Nanobody variants against a putative sterol carrier protein from Rhodobacterales

Target sequence: MCIIGAVHGMSNILQNFIEVLDPRVRGVLRGTAKLILEGEGTVMMDADGARLGDGEADVILKASETVFRAIMDGSQNPVMAYMNGKLKLEGSPQRALKVSAILTGK

Starting nanobody, numbered sequentially along the chain: QVQLVESGGGLVQPGGSLRLSCAASGFTFSDYDMNWYRQVPGQGLEWVTSIFSEGYILYADSVKGRFTVSRDNPKSTVSLQMNSLKPEDTGVYYCMADNFYSDFDEHWGQGTQVTVSS

A model of the two together, with the target as the first chain:
Amino acid sequence: MCIIGAVHGMSNILQNFIEVLDPRVRGVLRGTAKLILEGEGTVMMDADGARLGDGEADVILKASETVFRAIMDGSQNPVMAYMNGKLKLEGSPQRALKVSAILTGK
Amino acid sequence: QVQLVESGGGLVQPGGSLRLSCAASGFTFSDYDMNWYRQVPGQGLEWVTSIFSEGYILYADSVKGRFTVSRDNPKSTVSLQMNSLKPEDTGVYYCMADNFYSDFDEHWGQGTQVTVSS
Repeated sequence: MCIIGAVHGMSNILQNFIEVLDPRVRGVLRGTAKLILEGEGTVMMDADGARLGDGEADVILKASETVFRAIMDGSQNPVMAYMNGKLKLEGSPQRALKVSAILTGK
Repeated sequence: QVQLVESGGGLVQPGGSLRLSCAASGFTFSDYDMNWYRQVPGQGLEWVTSIFSEGYILYADSVKGRFTVSRDNPKSTVSLQMNSLKPEDTGVYYCMADNFYSDFDEHWGQGTQVTVSS
């Protein structure tokens, strides 16, 4: 029960992220981005949407679930999260922060 | 009509300084993030620095401490002060304006040549 619940919780979190992010990145994002949710797993994104996976990417974003949700709802400025160490980036900082802003869906 | 025009490039000896300027028109300048990129012959574009519409500034590691970006919203200009120039800073420097909503909403200038040679 506990093991199954923990696995389903991690899987449900990633699936919820995919469901929210898929329409937001479709046709908007250039190249490939990878979202690393600390302690949860990874989501891959490109112009075709969001999906489970852990492959090569031009941009890598790493943060907690809480930080990503705050970025996605607009309550956390991604530049500030990066400067505070709450959001970690690989790839060009300009590109990675633009990708983080795209996650808002605006 | 959106237009970005870079100026201030030239030939300079290693250790020297140059100040680049980028004049913008045709959009609400204060709403845009402004970026400097450079093209080294035979290589891809390299991000140099960004100054965000909120005022935050980021630099590539290769230029930190040597380059300073600034913007003047009333004059719709962004400037890049380049000090302690090295031969590896040689390239065509491009000004770029973008916003948050799409990777396909970027505006580029035509570039200004910077040559650092002994």

All structures and binding effects described here are computed predictions, and none has been measured.

1. The starting nanobody is the first template, the running best against which a mutant is judged. In Y56D/F100Y, the swaps replace Y56 of CDR2, which lies against the target's V79 and M80, and F100 of CDR3, which rests on the target's A101. Computed binding goes down sharply, and the mutant cannot be placed reliably on the target. A carboxylate is probably a poor partner for valine and methionine, but the hydroxyl added at 100 may share the blame.

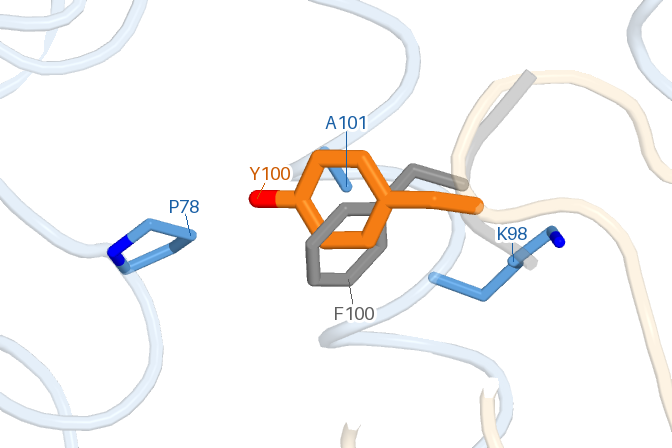
F100Y near the target's P78, K98 and A101, with the old side chain gray, the new one orange and target residues blue, as in all the close-ups. The close-ups each come from a single predicted structure, whose polar contacts are dashed; only those that persist from model to model count as bonds in the text.

2. Y101T changes a CDR3 tyrosine that leans on the target's K106. The swap is expected to hurt, and the binding mode becomes uncertain. An aromatic face can cover the long aliphatic stem of a lysine, and threonine is presumably too short to do the same.

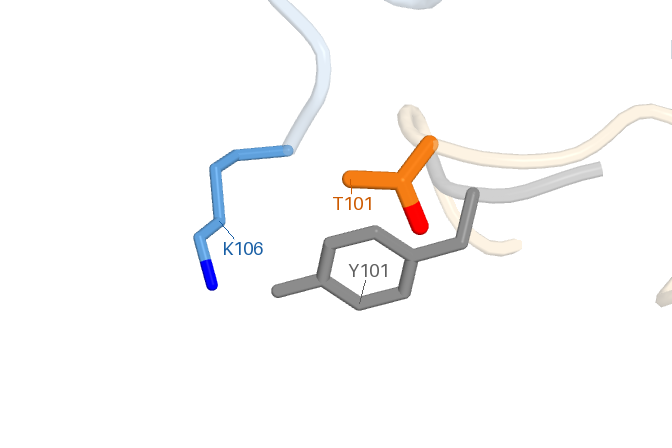
Y101T beside the target's K106.

3. Y56M changes only the CDR2 tyrosine that covers the target's V79 and M80. The modelled interface deteriorates badly, with no dependable docking arrangement. Since methionine is itself nonpolar, hydrophobicity alone seems insufficient here, and the flat, rigid shape of the ring may matter more.

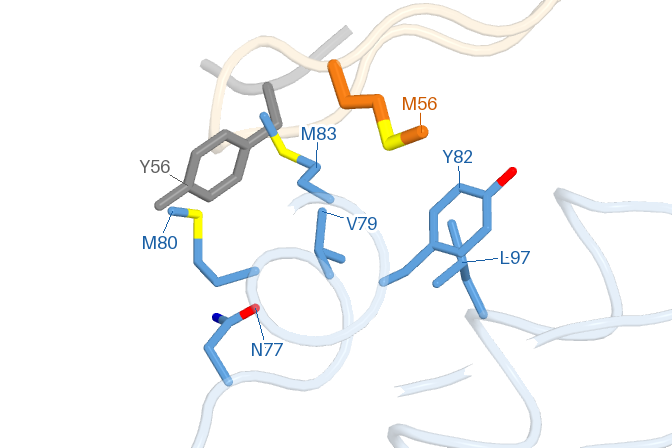
Y56M with the target's N77, V79, M80, Y82, M83 and L97.

4. S50Q lengthens a CDR2 serine that only grazes the target's Q94. This mutant comes out far behind in the prediction, and its position on the target is unresolved. The nanobody's Y37 and D98 already hydrogen-bond to Q94, with W47 also against it, so a longer side chain may crowd a well-occupied spot.

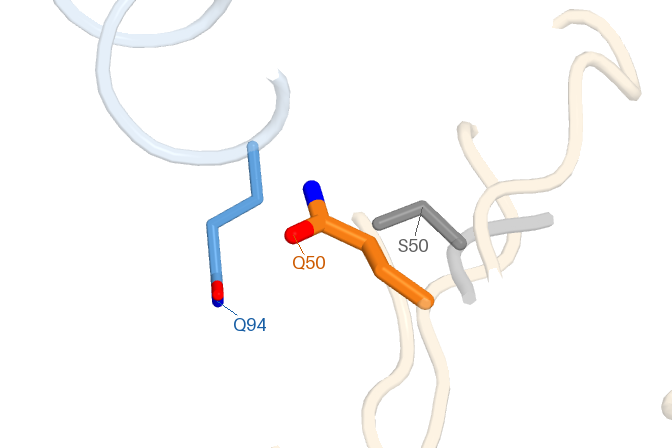
S50Q next to the target's Q94.

5. F52Y adds a hydroxyl to the CDR2 ring that sits on the target's V79. The modelled interaction gets stronger, and the mutant becomes the template. Y52 keeps the V79 contact with no new hydrogen bond to the target, so the local contacts do not explain the gain. The differences are in CDR3, which may settle a little differently. There F100 gains contact with the target's P78 and a backbone hydrogen bond to its K98, while D103 loses its backbone bond to target V28 and its contact with L29, and E106 loses its salt bridge to K98.

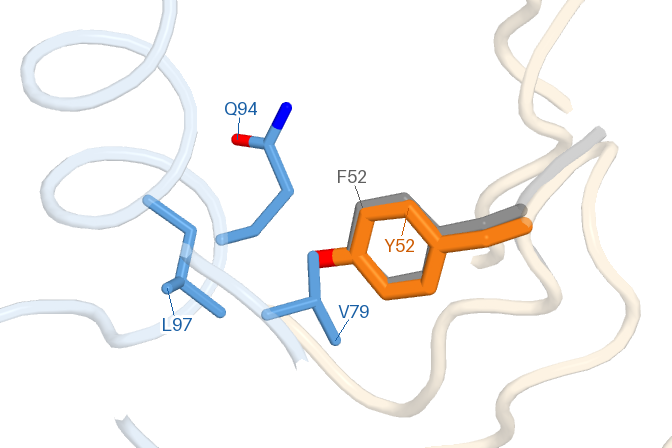
F52Y with the target's V79, Q94 and L97.

6. E54Y/M96Y puts tyrosines in place of E54 in CDR2, which hydrogen-bonds to the target's N77, and M96 at the base of CDR3, which brushes the target's Q94. Predicted binding falls steeply, leaving no trustworthy model of the complex. Losing the carboxylate that pairs with N77 could be responsible, as could forcing a ring in at 96, and this mutant cannot separate the two.

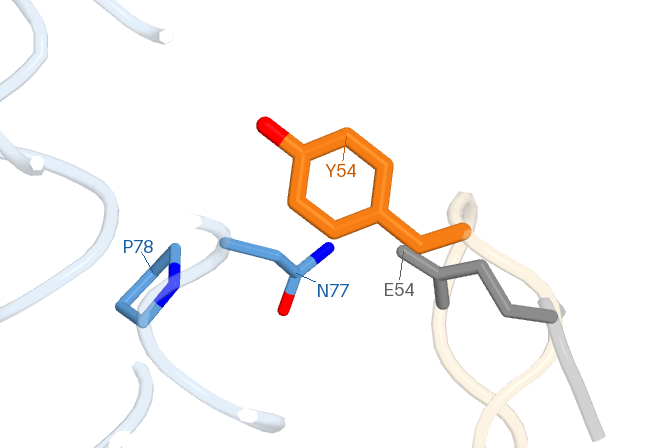
E54Y near the target's N77 and P78.

7. N99L/F100L alters two neighbours in CDR3. N99 bonds through its backbone to the target's K98, as does F100, whose ring lies among the target's P78, V79, L97 and A101. The pair is expected to help, and both swaps enter the template. L99 keeps its backbone bond, and the nanobody's Y101 now reaches the target's T104. L100 retains V79 and A101 but loses the other contacts of the phenylalanine, which hints that the benefit comes from position 99.

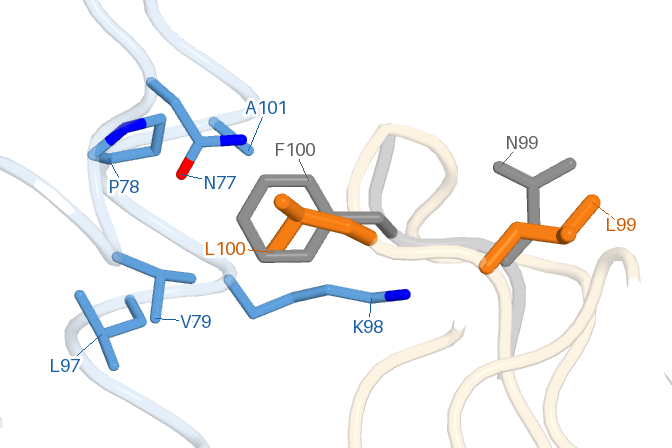
N99L/F100L with the target's N77, P78, V79, L97, K98 and A101.

8. L100F restores the ring where leucine touches the target's V79 and A101. Computed binding goes up, making this the new template. F100 recovers the target's P78 and the backbone bond to K98, probably because the larger ring fills this nonpolar hollow better. The mutant differs from mutant 5 only by N99L, so that swap earns credit of its own. Its listed contact is still just a backbone bond, and an effect on the shape of the loop is only a guess.

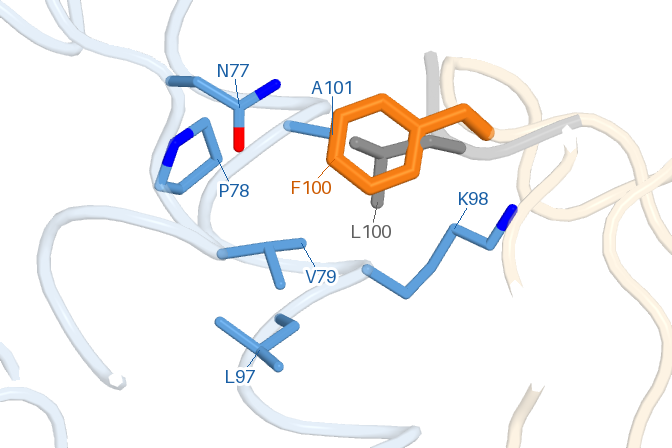
L100F with the target's N77, P78, V79, L97, K98 and A101.

9. D103P/F104Y lies further along CDR3. D103 hydrogen-bonds with the target's R30, forms salt bridges to R30 and R95, and touches K98 and I102, while F104 rests on the target's V28. The modelled interaction gets much weaker, and no convincing complex emerges. Proline is the likelier culprit, since it removes both the charge and the backbone NH and restricts the loop, but the tyrosine is not tested separately.

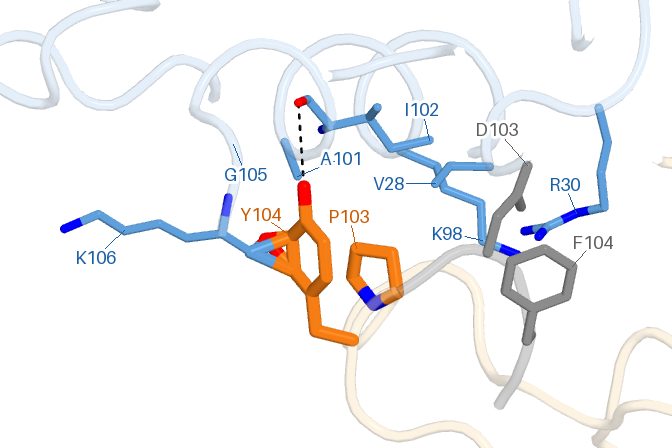
D103P/F104Y with the target's V28, R30, K98, A101, I102, G105 and K106.

10. M96Q/Y101A replaces the CDR3 methionine at the fringe of the target's Q94 and the tyrosine that now spans the target's A101, T104 and K106. The combination is expected to hurt a great deal, and the nanobody has no well-defined placement. Alanine gives up the ring, which agrees with the loss in mutant 2, although a polar residue at 96 may add to the damage.

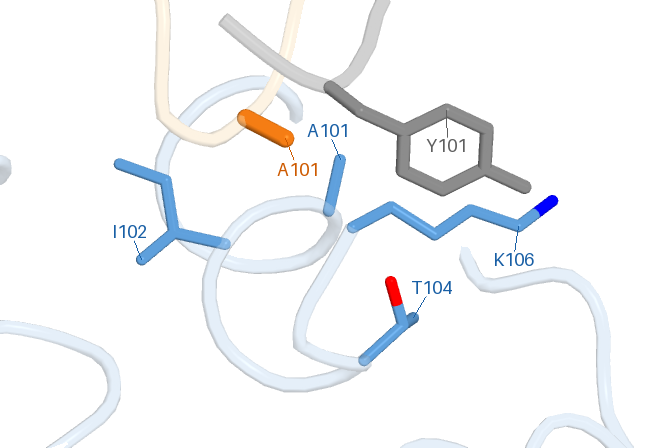
Y101A with the target's A101, I102, T104 and K106.

11. F100M/Y101H changes adjacent CDR3 rings, the first against the target's P78, V79 and A101, the second against its A101, T104 and K106. Computed binding drops a long way. M100 touches V79, L97 and A101 but lacks P78 and the backbone bond to K98, much as leucine did. H101 stays on A101 and K106 and hydrogen-bonds to the A101 backbone, but no longer reaches T104. The new bond apparently cannot make up for the lost aromatic surface, though neither swap can be singled out.

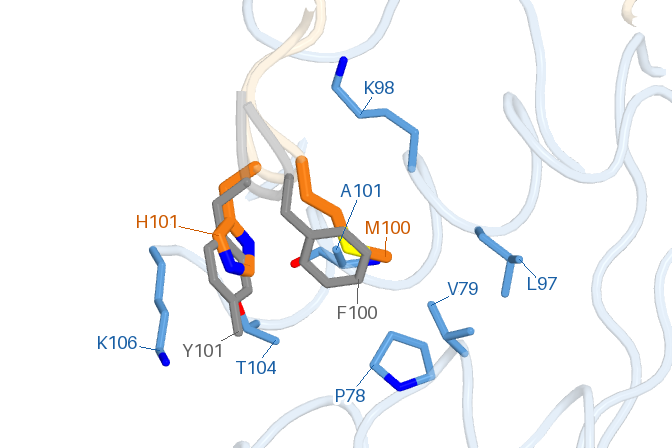
F100M/Y101H with the target's P78, V79, L97, K98, A101, T104 and K106.

12. E54T/E106P removes two glutamates, the one in CDR2 bonded to the target's N77 and the one in CDR3 that forms a salt bridge with the target's R30. In the prediction the mutant comes out far behind, without a credible bound position. Threonine may be too short for N77, and proline cannot pair with arginine and may distort the end of the loop. Either could account for the loss.

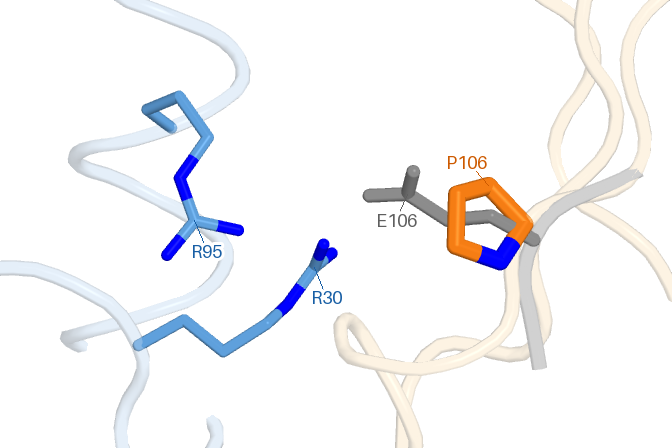
E106P near the target's R30 and R95, with the variant laid onto the earlier design's pose.

13. D33S/F104Y combines a swap in CDR1, where D33 has no persistent target contact, with one in CDR3, where F104 touches the target's V28. The modelled interface improves, and both swaps carry forward. S33 has no steady partner either, but Y104 spreads across the target's V28, L29, R30, K98 and I102 and hydrogen-bonds to the R30 backbone. The nanobody's D103 loses its salt bridges and lies against V28, D98 trades its bond to target Q94 for closer contact with K98, and F100 regains target L97. A ring anchored by its hydroxyl is a plausible source of the gain, though removing the charge at 33 may contribute. This also points to proline as the problem in mutant 9.

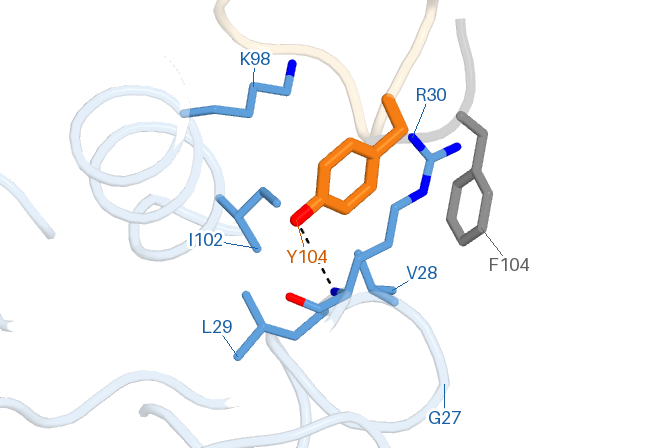
F104Y with the target's G27, V28, L29, R30, K98 and I102.

14. M96N changes only the CDR3 methionine that skims the target's Q94. Predicted binding goes down heavily. N96 makes no lasting contact with the target, and the nanobody's Y104 slips off the target's L29. Such small changes hardly explain so large a loss. Methionine may support CDR3 from beneath, which would also fit the poor showing of the mutants with tyrosine or glutamine here.

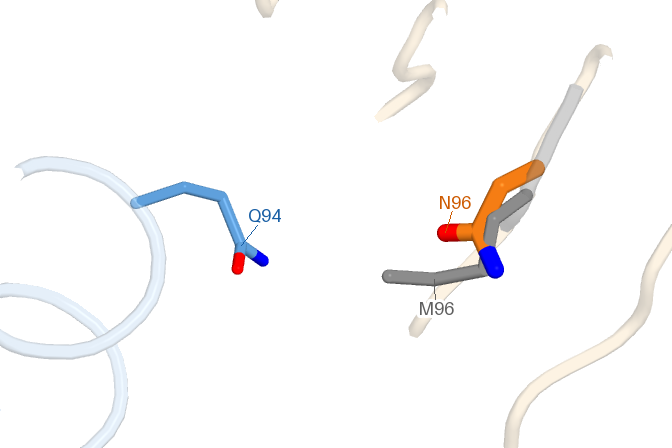
M96N near the target's Q94.

15. Y56H replaces the CDR2 tyrosine, which now covers the target's V79, M80 and M83. Computed binding is essentially unchanged, and the template keeps its tyrosine. Histidine touches the same residues. Taken with the loss for methionine, this suggests that the patch needs a flat ring and has little use for the tyrosine hydroxyl.

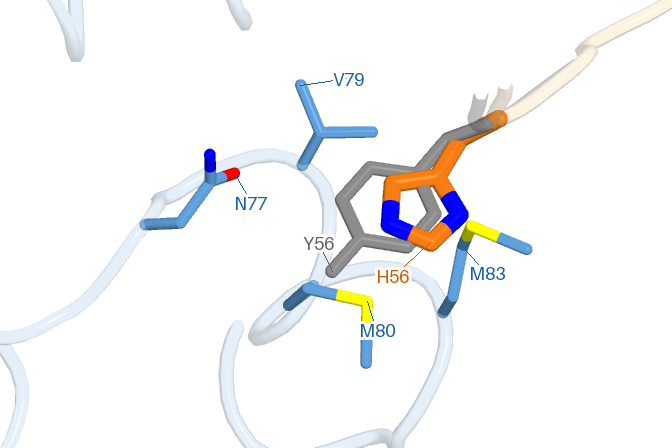
Y56H with the target's N77, V79, M80 and M83.

16. E54D/Y56E shortens the CDR2 glutamate bonded to the target's N77 and puts an acid in place of the ring over its V79, M80 and M83. The modelled interface deteriorates severely. D54 still bonds to N77, while E56 retains V79 and M80 but loses M83. CDR3 shifts too, with D98 and D103 regaining hydrogen bonds to the target's Q94 and R30, while D98 and F100 loosen their hold on target K98 and Y101 leaves target T104. A charge on the nonpolar patch is the likelier cause, in line with mutant 1, but E54D is not cleared.

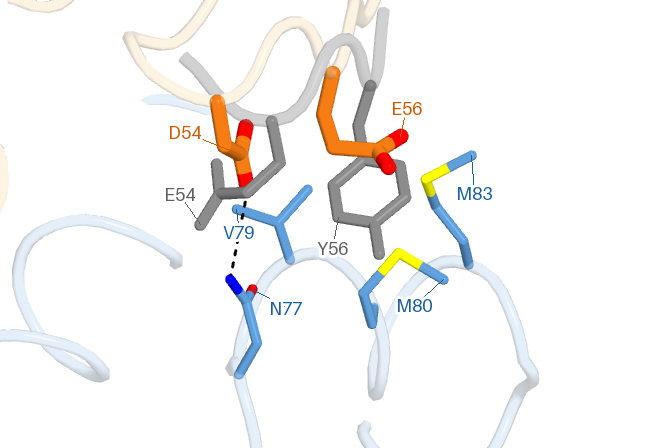
E54D/Y56E with the target's N77, V79, M80 and M83.

17. D103G/Y104T trims the CDR3 aspartate lying against the target's V28 and the tyrosine that covers its V28, L29, R30, K98 and I102. The modelled interaction gets weaker. G103 makes only glancing contacts, the threonine finds no steady partner, and the nanobody's D98 no longer lies against target K98. The missing ring and its bond to the R30 backbone probably matter, and glycine may also loosen the loop.

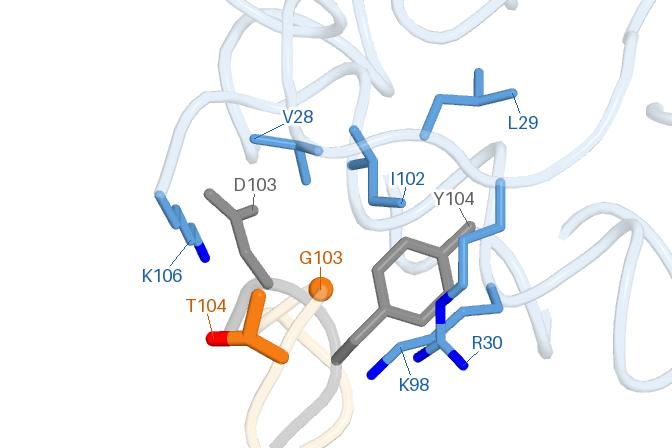
D103G/Y104T with the target's V28, L29, R30, K98, I102 and K106.

18. Y52F/Y104D takes the hydroxyl off the CDR2 ring on the target's V79 and replaces the CDR3 tyrosine bonded to the backbone of its R30. These swaps are expected to hurt badly. F52 still touches V79, but D104 holds no stable contact, despite the target's R30 and K98 nearby. The nanobody's D98 and D103 recover hydrogen bonds to the target's Q94 and R30, evidently without compensating. Losing the ring at 104 is probably costly, and Y52F also undoes the gain of mutant 5.

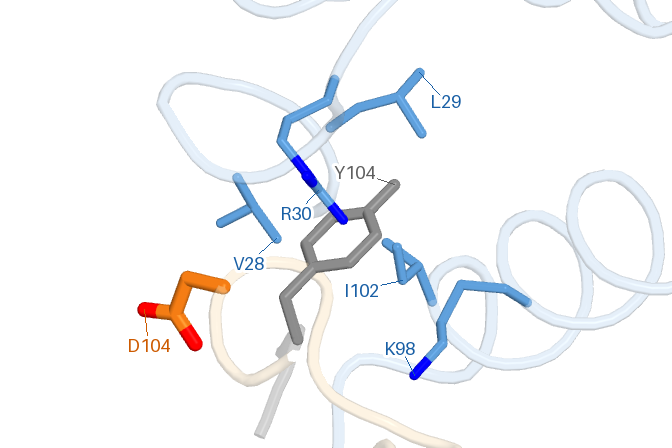
Y104D with the target's V28, L29, R30, K98 and I102.

The best design overall is mutant 13, which carries D33S/F52Y/N99L/F104Y. It comes out far ahead of the starting nanobody in the prediction, and its interface is modelled with confidence.

Final sequence: QVQLVESGGGLVQPGGSLRLSCAASGFTFSDYSMNWYRQVPGQGLEWVTSIYSEGYILYADSVKGRFTVSRDNPKSTVSLQMNSLKPEDTGVYYCMADLFYSDYDEHWGQGTQVTVSS

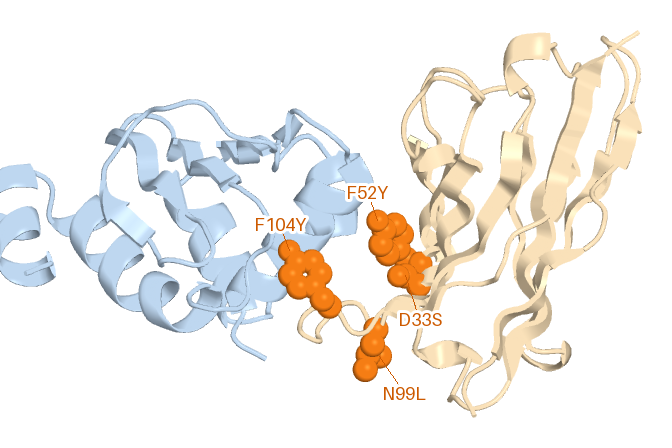
The whole final complex, with the target pale blue, the nanobody pale orange and the side chains that differ from the start shown as orange spheres.

For this target, the predictions favor aromatic rings on a series of largely nonpolar surfaces. In CDR2 they prefer tyrosine to phenylalanine at 52, on the target's V79, and accept tyrosine or histidine at 56, over its V79, M80 and M83. In CDR3 they favor leucine at 99, phenylalanine at 100 among the target's P78, V79, L97 and A101, and tyrosine at 101 along its A101, T104 and K106. Tyrosine at 104, supported only in combination with S33, covers the target's V28 to R30, K98 and I102 and bonds to the R30 backbone.

Polar contacts surround these rings. The nanobody's D98 and the backbone of L99, F100 and S102 hold the target's K98, while E54 pairs with its N77 and E106 with its R30. The nanobody's Y37 and W47 meet the target's Q94, and L58 lies on its Y82 and M83. None of these polar side chains or flanking residues is tested alone, so keeping them is the cautious choice.

The predictions argue against replacing the rings with small, flexible or acidic side chains and, on evidence from paired swaps only, against proline at 103 or 106. They also favor keeping the nanobody's S50 and M96, where a single swap carries a large computed cost even though the original residue scarcely meets the target.